User: The target is DNA-directed RNA polymerase subunit Rpo11: MKLELLEDDKNLLKVKVSGETHTLLNILREKCWEDKADQAAYIQEHPYITEPYVVVRSKDPRKTLLAAAQNVAEQAKEFRLEFEKAVKK

The starting design is a 63-residue minibinder: SKEKREAEKLIKDLQENEDKLEKLIKKMEKKGDGNKEIVEILKANLEIIHNNTQLVKVLKKIL

Computed backbone of the complex, before any changes:
Amino acid sequence: MKLELLEDDKNLLKVKVSGETHTLLNILREKCWEDKADQAAYIQEHPYITEPYVVVRSKDPRKTLLAAAQNVAEQAKEFRLEFEKAVKK
Amino acid sequence: SKEKREAEKLIKDLQENEDKLEKLIKKMEKKGDGNKEIVEILKANLEIIHNNTQLVKVLKKIL
């Protein structure tokens, strides 16, 4: 996965994401909305030609995206821990 | 910055989770009791962790 910064303003961040399936990007968009971003979108302008990008509009979009990544990481950890309990180690 | 240090800690936590999840997957595969669907779900979770780690590494550079 490669990231390219398309726009970096005080309240707007656009990041191009190469080599990613839609799974992570959709989860990140959802988590950005939960963290009260004014706008979070996952956009692919030409689904067979161009790479998708993420748009985050908030008071601090870098912090918003970092918080979303932290939430994804926590959910993935909790998921692993539940499976470890089920195996009864 | 504060956010940069938070990103560094997150990367370490993600790498630790990735290592522990890899060990769990190998343990489940060793049991060999027909948990193939569970192993696939765990591998999907691993892919999410790996991609999230790459995202945070790049995000750290602009924090």

Where do they meet?

Reply: The binder's two helices lie along the target helix running from Arg62 to Lys88, and the second also reaches the target's Met1, Leu3, Thr23 and Leu28. The site is largely nonpolar, with charged residues along its edges. All structures and binding effects here, however plausible, are only predictions.

User: Mutated residues below are the binder's, and their partners are the target's. In the second helix, Ile48 touches Thr23, and Leu59 touches Leu65 and Leu66. What about Ile48 to Ala with Leu59 to Tyr?

Reply: This variant is predicted to bind worse than the start, which remains the running best. Ala48 only grazes Leu24, while Tyr59 hydrogen-bonds to the Arg62 backbone but leaves Leu65. Lost nonpolar packing at either position could be responsible.

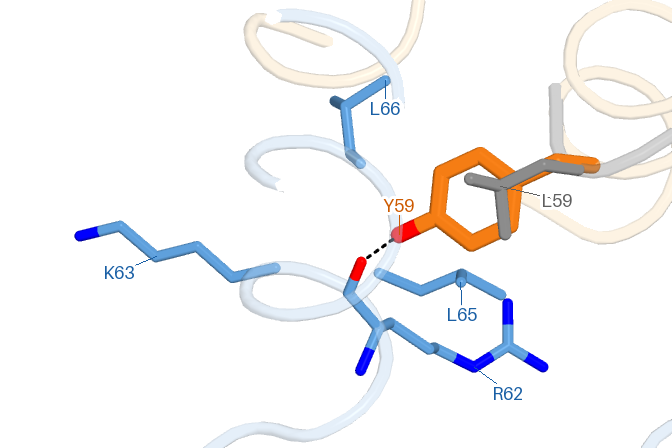
Leu59 to Tyr near Arg62, Leu65 and Leu66, with the old side chain gray, the new one orange and target residues blue. Throughout, dashed lines are the polar contacts of just the one model drawn; the text goes by what most predictions agree on, which may be fewer bonds.

User: Next are Asn52 to Met and Ile62 to Lys, on the same helix. Asn52 touches Val72 and hydrogen-bonds to the Ala69 backbone; Ile62 touches Leu5 and Arg62.

Reply: Predicted binding is worse, so both are dropped. Met52 adds contacts with Leu24 and Leu28 but cannot donate that hydrogen bond. Lys62 keeps Leu5 but loses Arg62, including a backbone hydrogen bond. The missing bonds may outweigh the extra packing.

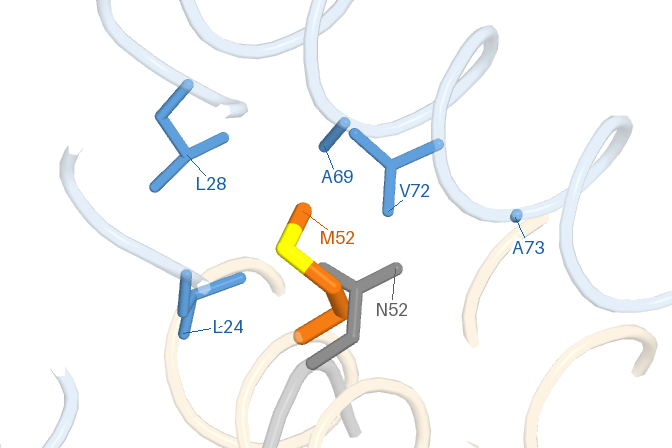
Asn52 to Met near Leu24, Leu28, Ala69 and Val72.

User: And Glu6 to Pro with Asn51 to Asp? Glu6, in the first helix, brushes Leu66 and Gln70. Asn51 touches Met1 and hydrogen-bonds to Glu20.

Reply: The model finds little difference, and neither is kept. Pro6 has no stable partner and Asp51 retains only Met1, suggesting that the Glu20 bond is dispensable.

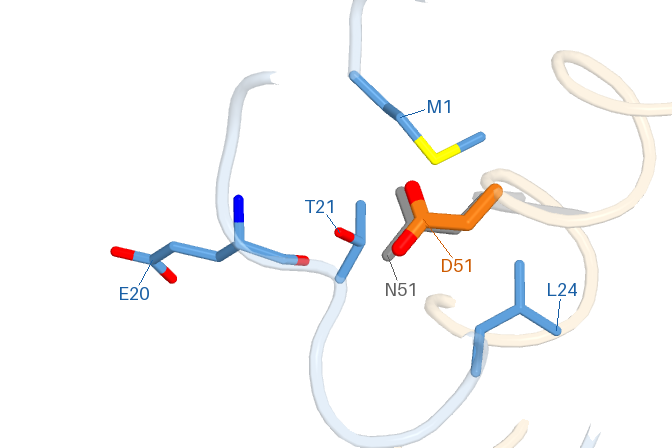
Asn51 to Asp near Met1 and Glu20.

User: What about Lys27 to Tyr and Leu55 to Phe? Lys27, in the first helix, grazes Val87; Leu55, in the second, rests on Leu3 and Leu28.

Reply: The pair is predicted to bind better and becomes the running best. Tyr27 still only grazes Val87, while Phe55 adds Met1 and Leu24. The ring probably fills this hydrophobic patch more fully, although neither mutation appears alone.

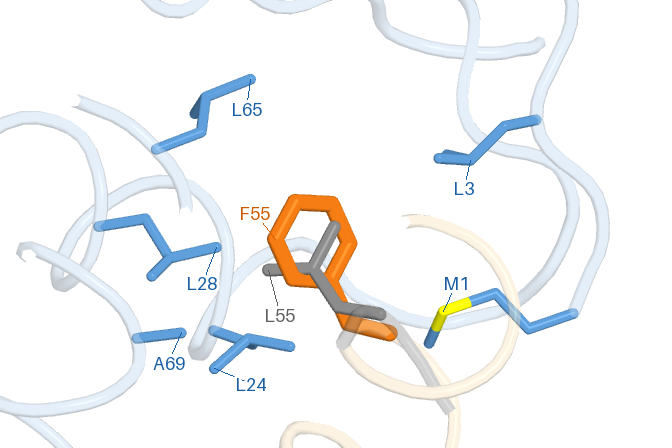
Leu55 to Phe among Met1, Leu3, Leu24 and Leu28.

User: In the first helix, Glu6 brushes Leu66 and Leu21 lies against Arg80. How do Glu6 to Gln and Leu21 to Ser fare?

Reply: Predicted binding matches the running best, which stays. Gln6 settles against Leu66 while Ser21 scarcely reaches Arg80. Either both shifts are minor or they cancel.

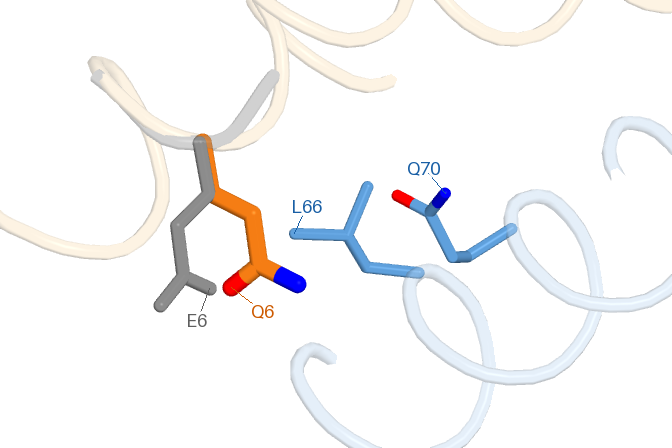
Glu6 to Gln near Leu66 and Gln70.

User: Consider Ile38 to Met and Val56 to Leu, in the second helix. Ile38 meets Phe83; Val56 skims Leu66 and Ala69.

Reply: They leave predicted binding about level and are set aside. Met38 keeps Phe83 and Leu56 reaches Ala69, so these conservative swaps seem to add little useful packing.

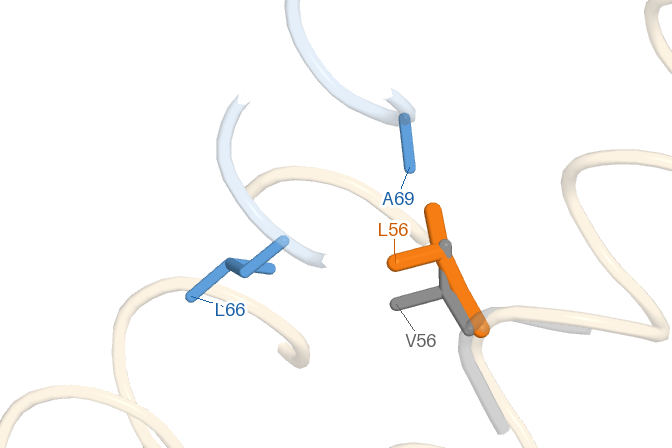
Val56 to Leu near Leu66 and Ala69.

User: What of Tyr27 to Val with Phe55 to Ile? Tyr27 grazes Val87, and Phe55 covers Met1, Leu3, Leu24 and Leu28.

Reply: This variant is expected to bind worse, so both aromatics stay. Val27 has no lasting contact, but Ile55 reaches the same partners as Phe. Contacts alone don't settle the cause; the smaller, branched isoleucine may fill the patch less well.

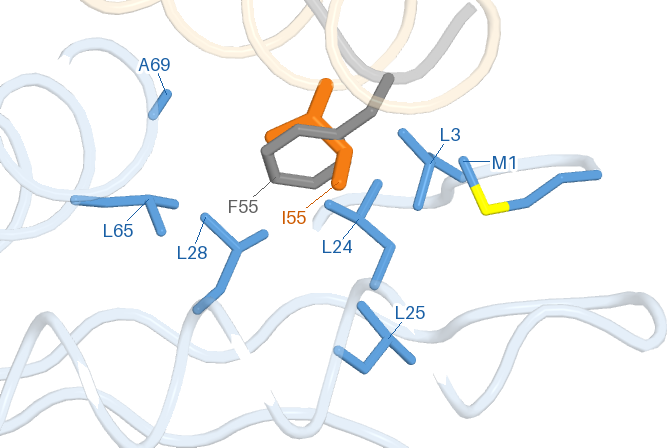
Phe55 to Ile among Met1, Leu3, Leu24 and Leu28.

User: Lys31, in the first helix, has no regular partner, and Leu42, in the second, touches Phe83. What do Lys31 to Arg and Leu42 to Arg do?

Reply: Little changes in the prediction, and neither carries forward. Arg31 brushes Val87, while Arg42 lies against Phe79 and Phe83. Arginine's long chain can plausibly stand in for leucine against these rings.

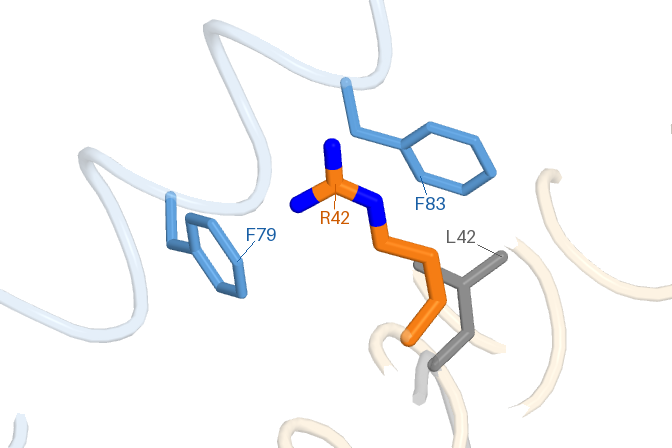
Leu42 to Arg beside Phe79 and Phe83.

User: And Leu10 to Asp with Lys31 to Met? Leu10, in the first helix, touches Ala69 and Gln70; Lys31 has no steady contact.

Reply: Modelled binding is about the same, so the running best stands. Asp10 barely reaches Gln70 and Met31 finds no partner. Leucine's packing here appears expendable, though new contacts elsewhere may compensate.

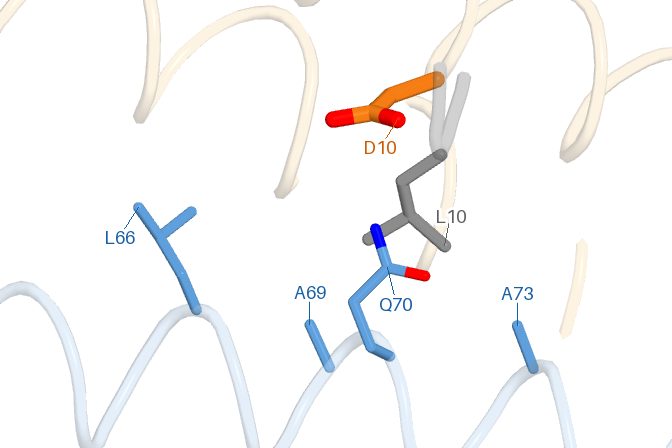
Leu10 to Asp near Ala69 and Gln70.

User: Next come Leu42 to Phe and Asn51 to Gln. Leu42 contacts Phe83, and Asn51 now contacts Leu24.

Reply: The pair is predicted to bind no better or worse, and is not adopted. Phe42 adds Phe79, and Gln51 hydrogen-bonds to the backbones of Glu20 and Leu24. Such bonds may merely replace bonds to water.

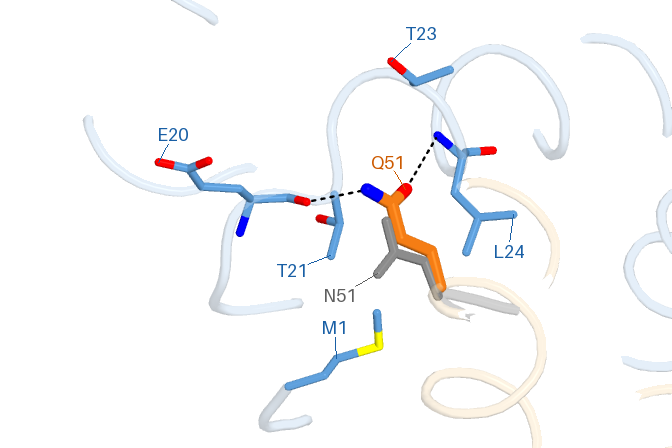
Asn51 to Gln near Glu20 and Leu24.

User: Leu14, in the first helix, sits on Ala73, and Ile48 now sits on Ile27. How about Leu14 to Phe with Ile48 to Val?

Reply: Predicted binding holds steady, and the running best is unchanged. Phe14 spreads onto Ala69 and Gln70, while Val48 touches its neighbours only lightly. A gain and a loss could be offsetting each other.

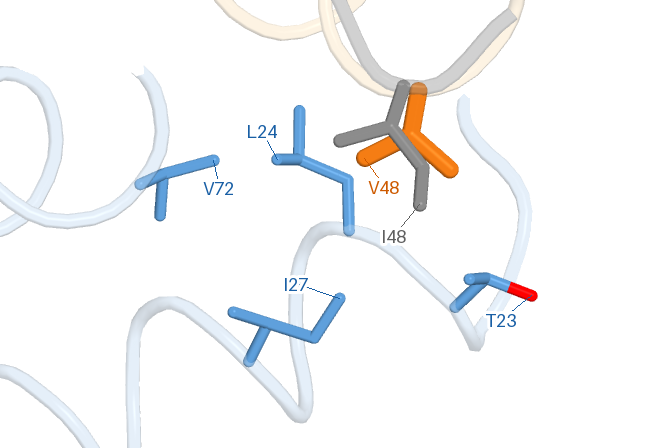
Ile48 to Val near Thr23, Leu24, Ile27 and Val72.

User: What about Leu10 to Glu and Leu42 to Val? Leu10 touches Ala69 and Gln70; Leu42 touches Phe83.

Reply: No real shift is predicted, and neither is retained. Glu10 lies against Gln70 and Ala73, and Val42 still reaches Phe83. Both positions seem permissive.

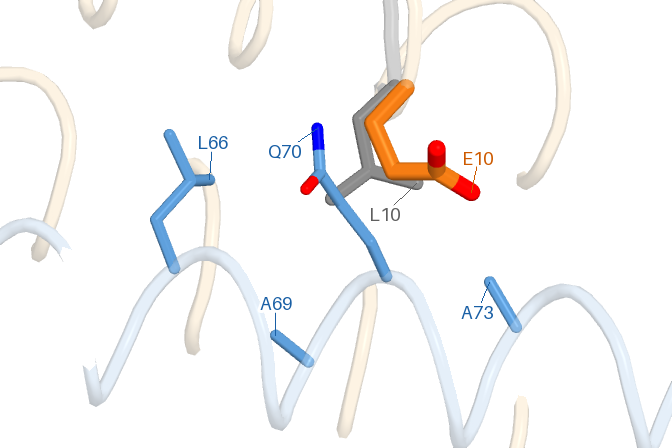
Leu10 to Glu near Gln70 and Ala73.

User: Asn17, in the first helix, touches Lys77 and hydrogen-bonds to Arg80, while Ile38 touches Phe83. What happens with Asn17 to Ile and Ile38 to Glu?

Reply: Better binding is predicted, making this the running best. Ile17 gives up Arg80 and nestles against Ala73 and Lys77, Glu38 keeps Phe83, and the binder's Tyr27 gains the target's Lys88. Isoleucine may suit the alanine and the lysine's carbon chain, while glutamate may complement this generally basic helix. Their contributions can't be separated.

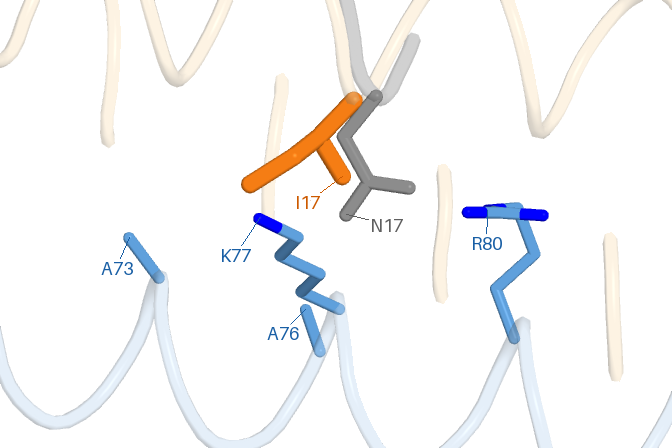
Asn17 to Ile near Ala73, Lys77 and Arg80.

User: And Glu3 to Leu with Asn35 to His? Glu3, early in the first helix, lies near the like-charged Asp60. Asn35, in the loop, has no stable partner.

Reply: Computed binding is essentially unchanged, so both are left behind. Leu3 of the binder meets Arg62 and Lys63, while His35 stays free. The repulsion was probably weak.

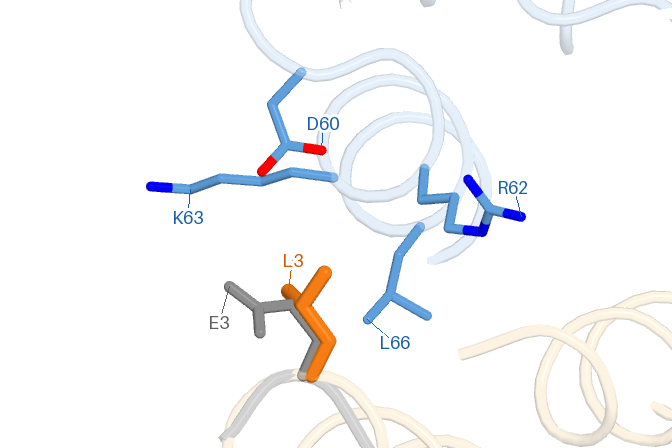
Glu3 to Leu near Asp60, Arg62 and Lys63.

User: What about Asn52 to Ser with Phe55 to Gln? Asn52 touches Leu24 and Val72 and bonds to the Ala69 backbone; Phe55 now covers Met1, Leu28 and Leu65.

Reply: The variant is predicted to bind far worse and is discarded. It has no reliable modelled placement, so new contacts can't be described. Serine may be too short for the backbone bond, and glutamine too polar for the hydrophobic patch.

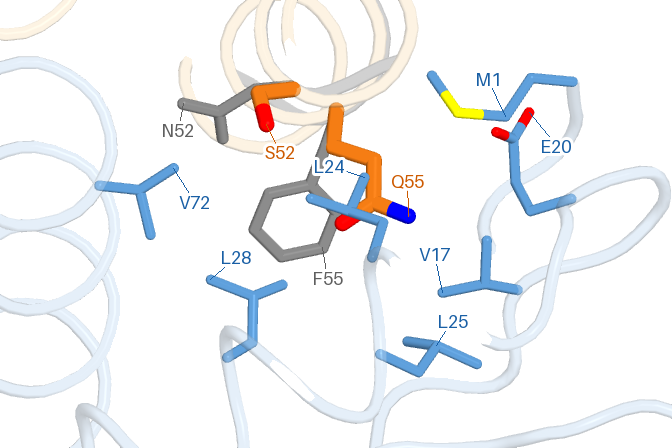
Phe55 to Gln and Asn52 to Ser, with Met1, Leu24, Leu28 and Val72.

User: The binder's Leu24, in the first helix, touches Glu84, and Glu38 touches Phe83. How do Leu24 to Phe and Glu38 to Pro fare?

Reply: Predicted binding stays about even, and neither is kept. Phe24 adds Phe83, and Pro38 maintains that contact. Proline is probably tolerated because it sits near the start of the second helix.

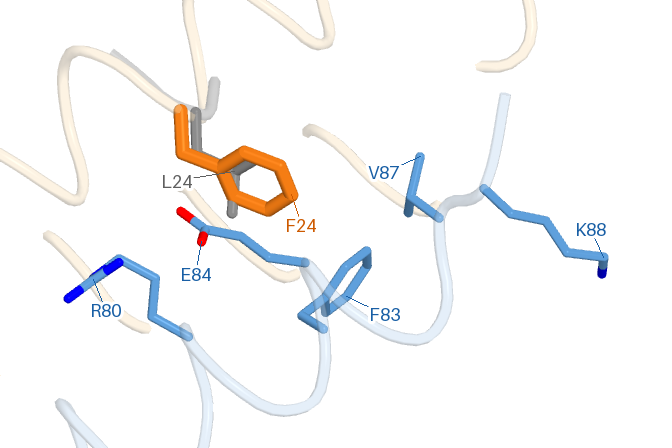
Leu24 to Phe near Phe83 and Glu84.

User: Which design is best overall, and what does this target want?

Reply: The best, predicted to bind better than the start, carries Asn17 to Ile, Lys27 to Tyr, Ile38 to Glu and Leu55 to Phe: SKEKREAEKLIKDLQEIEDKLEKLIKYMEKKGDGNKEEVEILKANLEIIHNNTQFVKVLKKIL

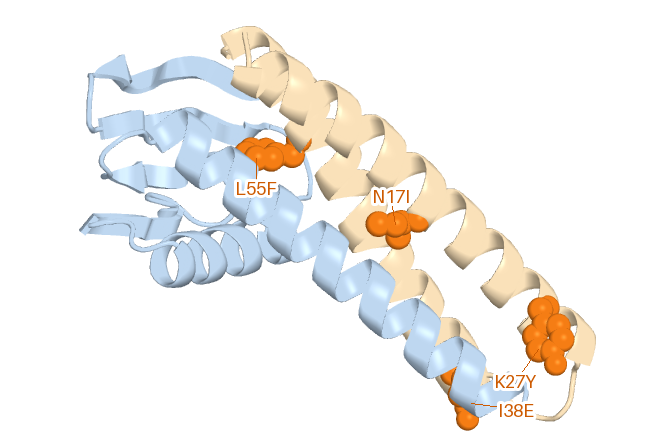
The final complex, with the target pale blue, the binder pale orange and the side chains that differ from the start as orange spheres.

The predictions favor an interface centred on the binder's second helix: Phe55 in the hydrophobic patch around the target's Met1 and Leu28, Asn52 bonding to the target's Ala69 backbone, and aliphatic side chains at binder positions 48, 59 and 62. They also favor the binder's Ile17 against the target's Ala73 and Lys77, together with Glu38 and Tyr27. Binder positions 6, 10, 31, 38, 42 and 51 accept varied side chains.

Because mutations come in pairs, individual roles remain inferences. With that caution, the predictions argue against shrinking binder position 55 or making it polar, replacing Asn52, or trading nonpolar packing at 48, 59 and 62 for tiny, polar or charged side chains.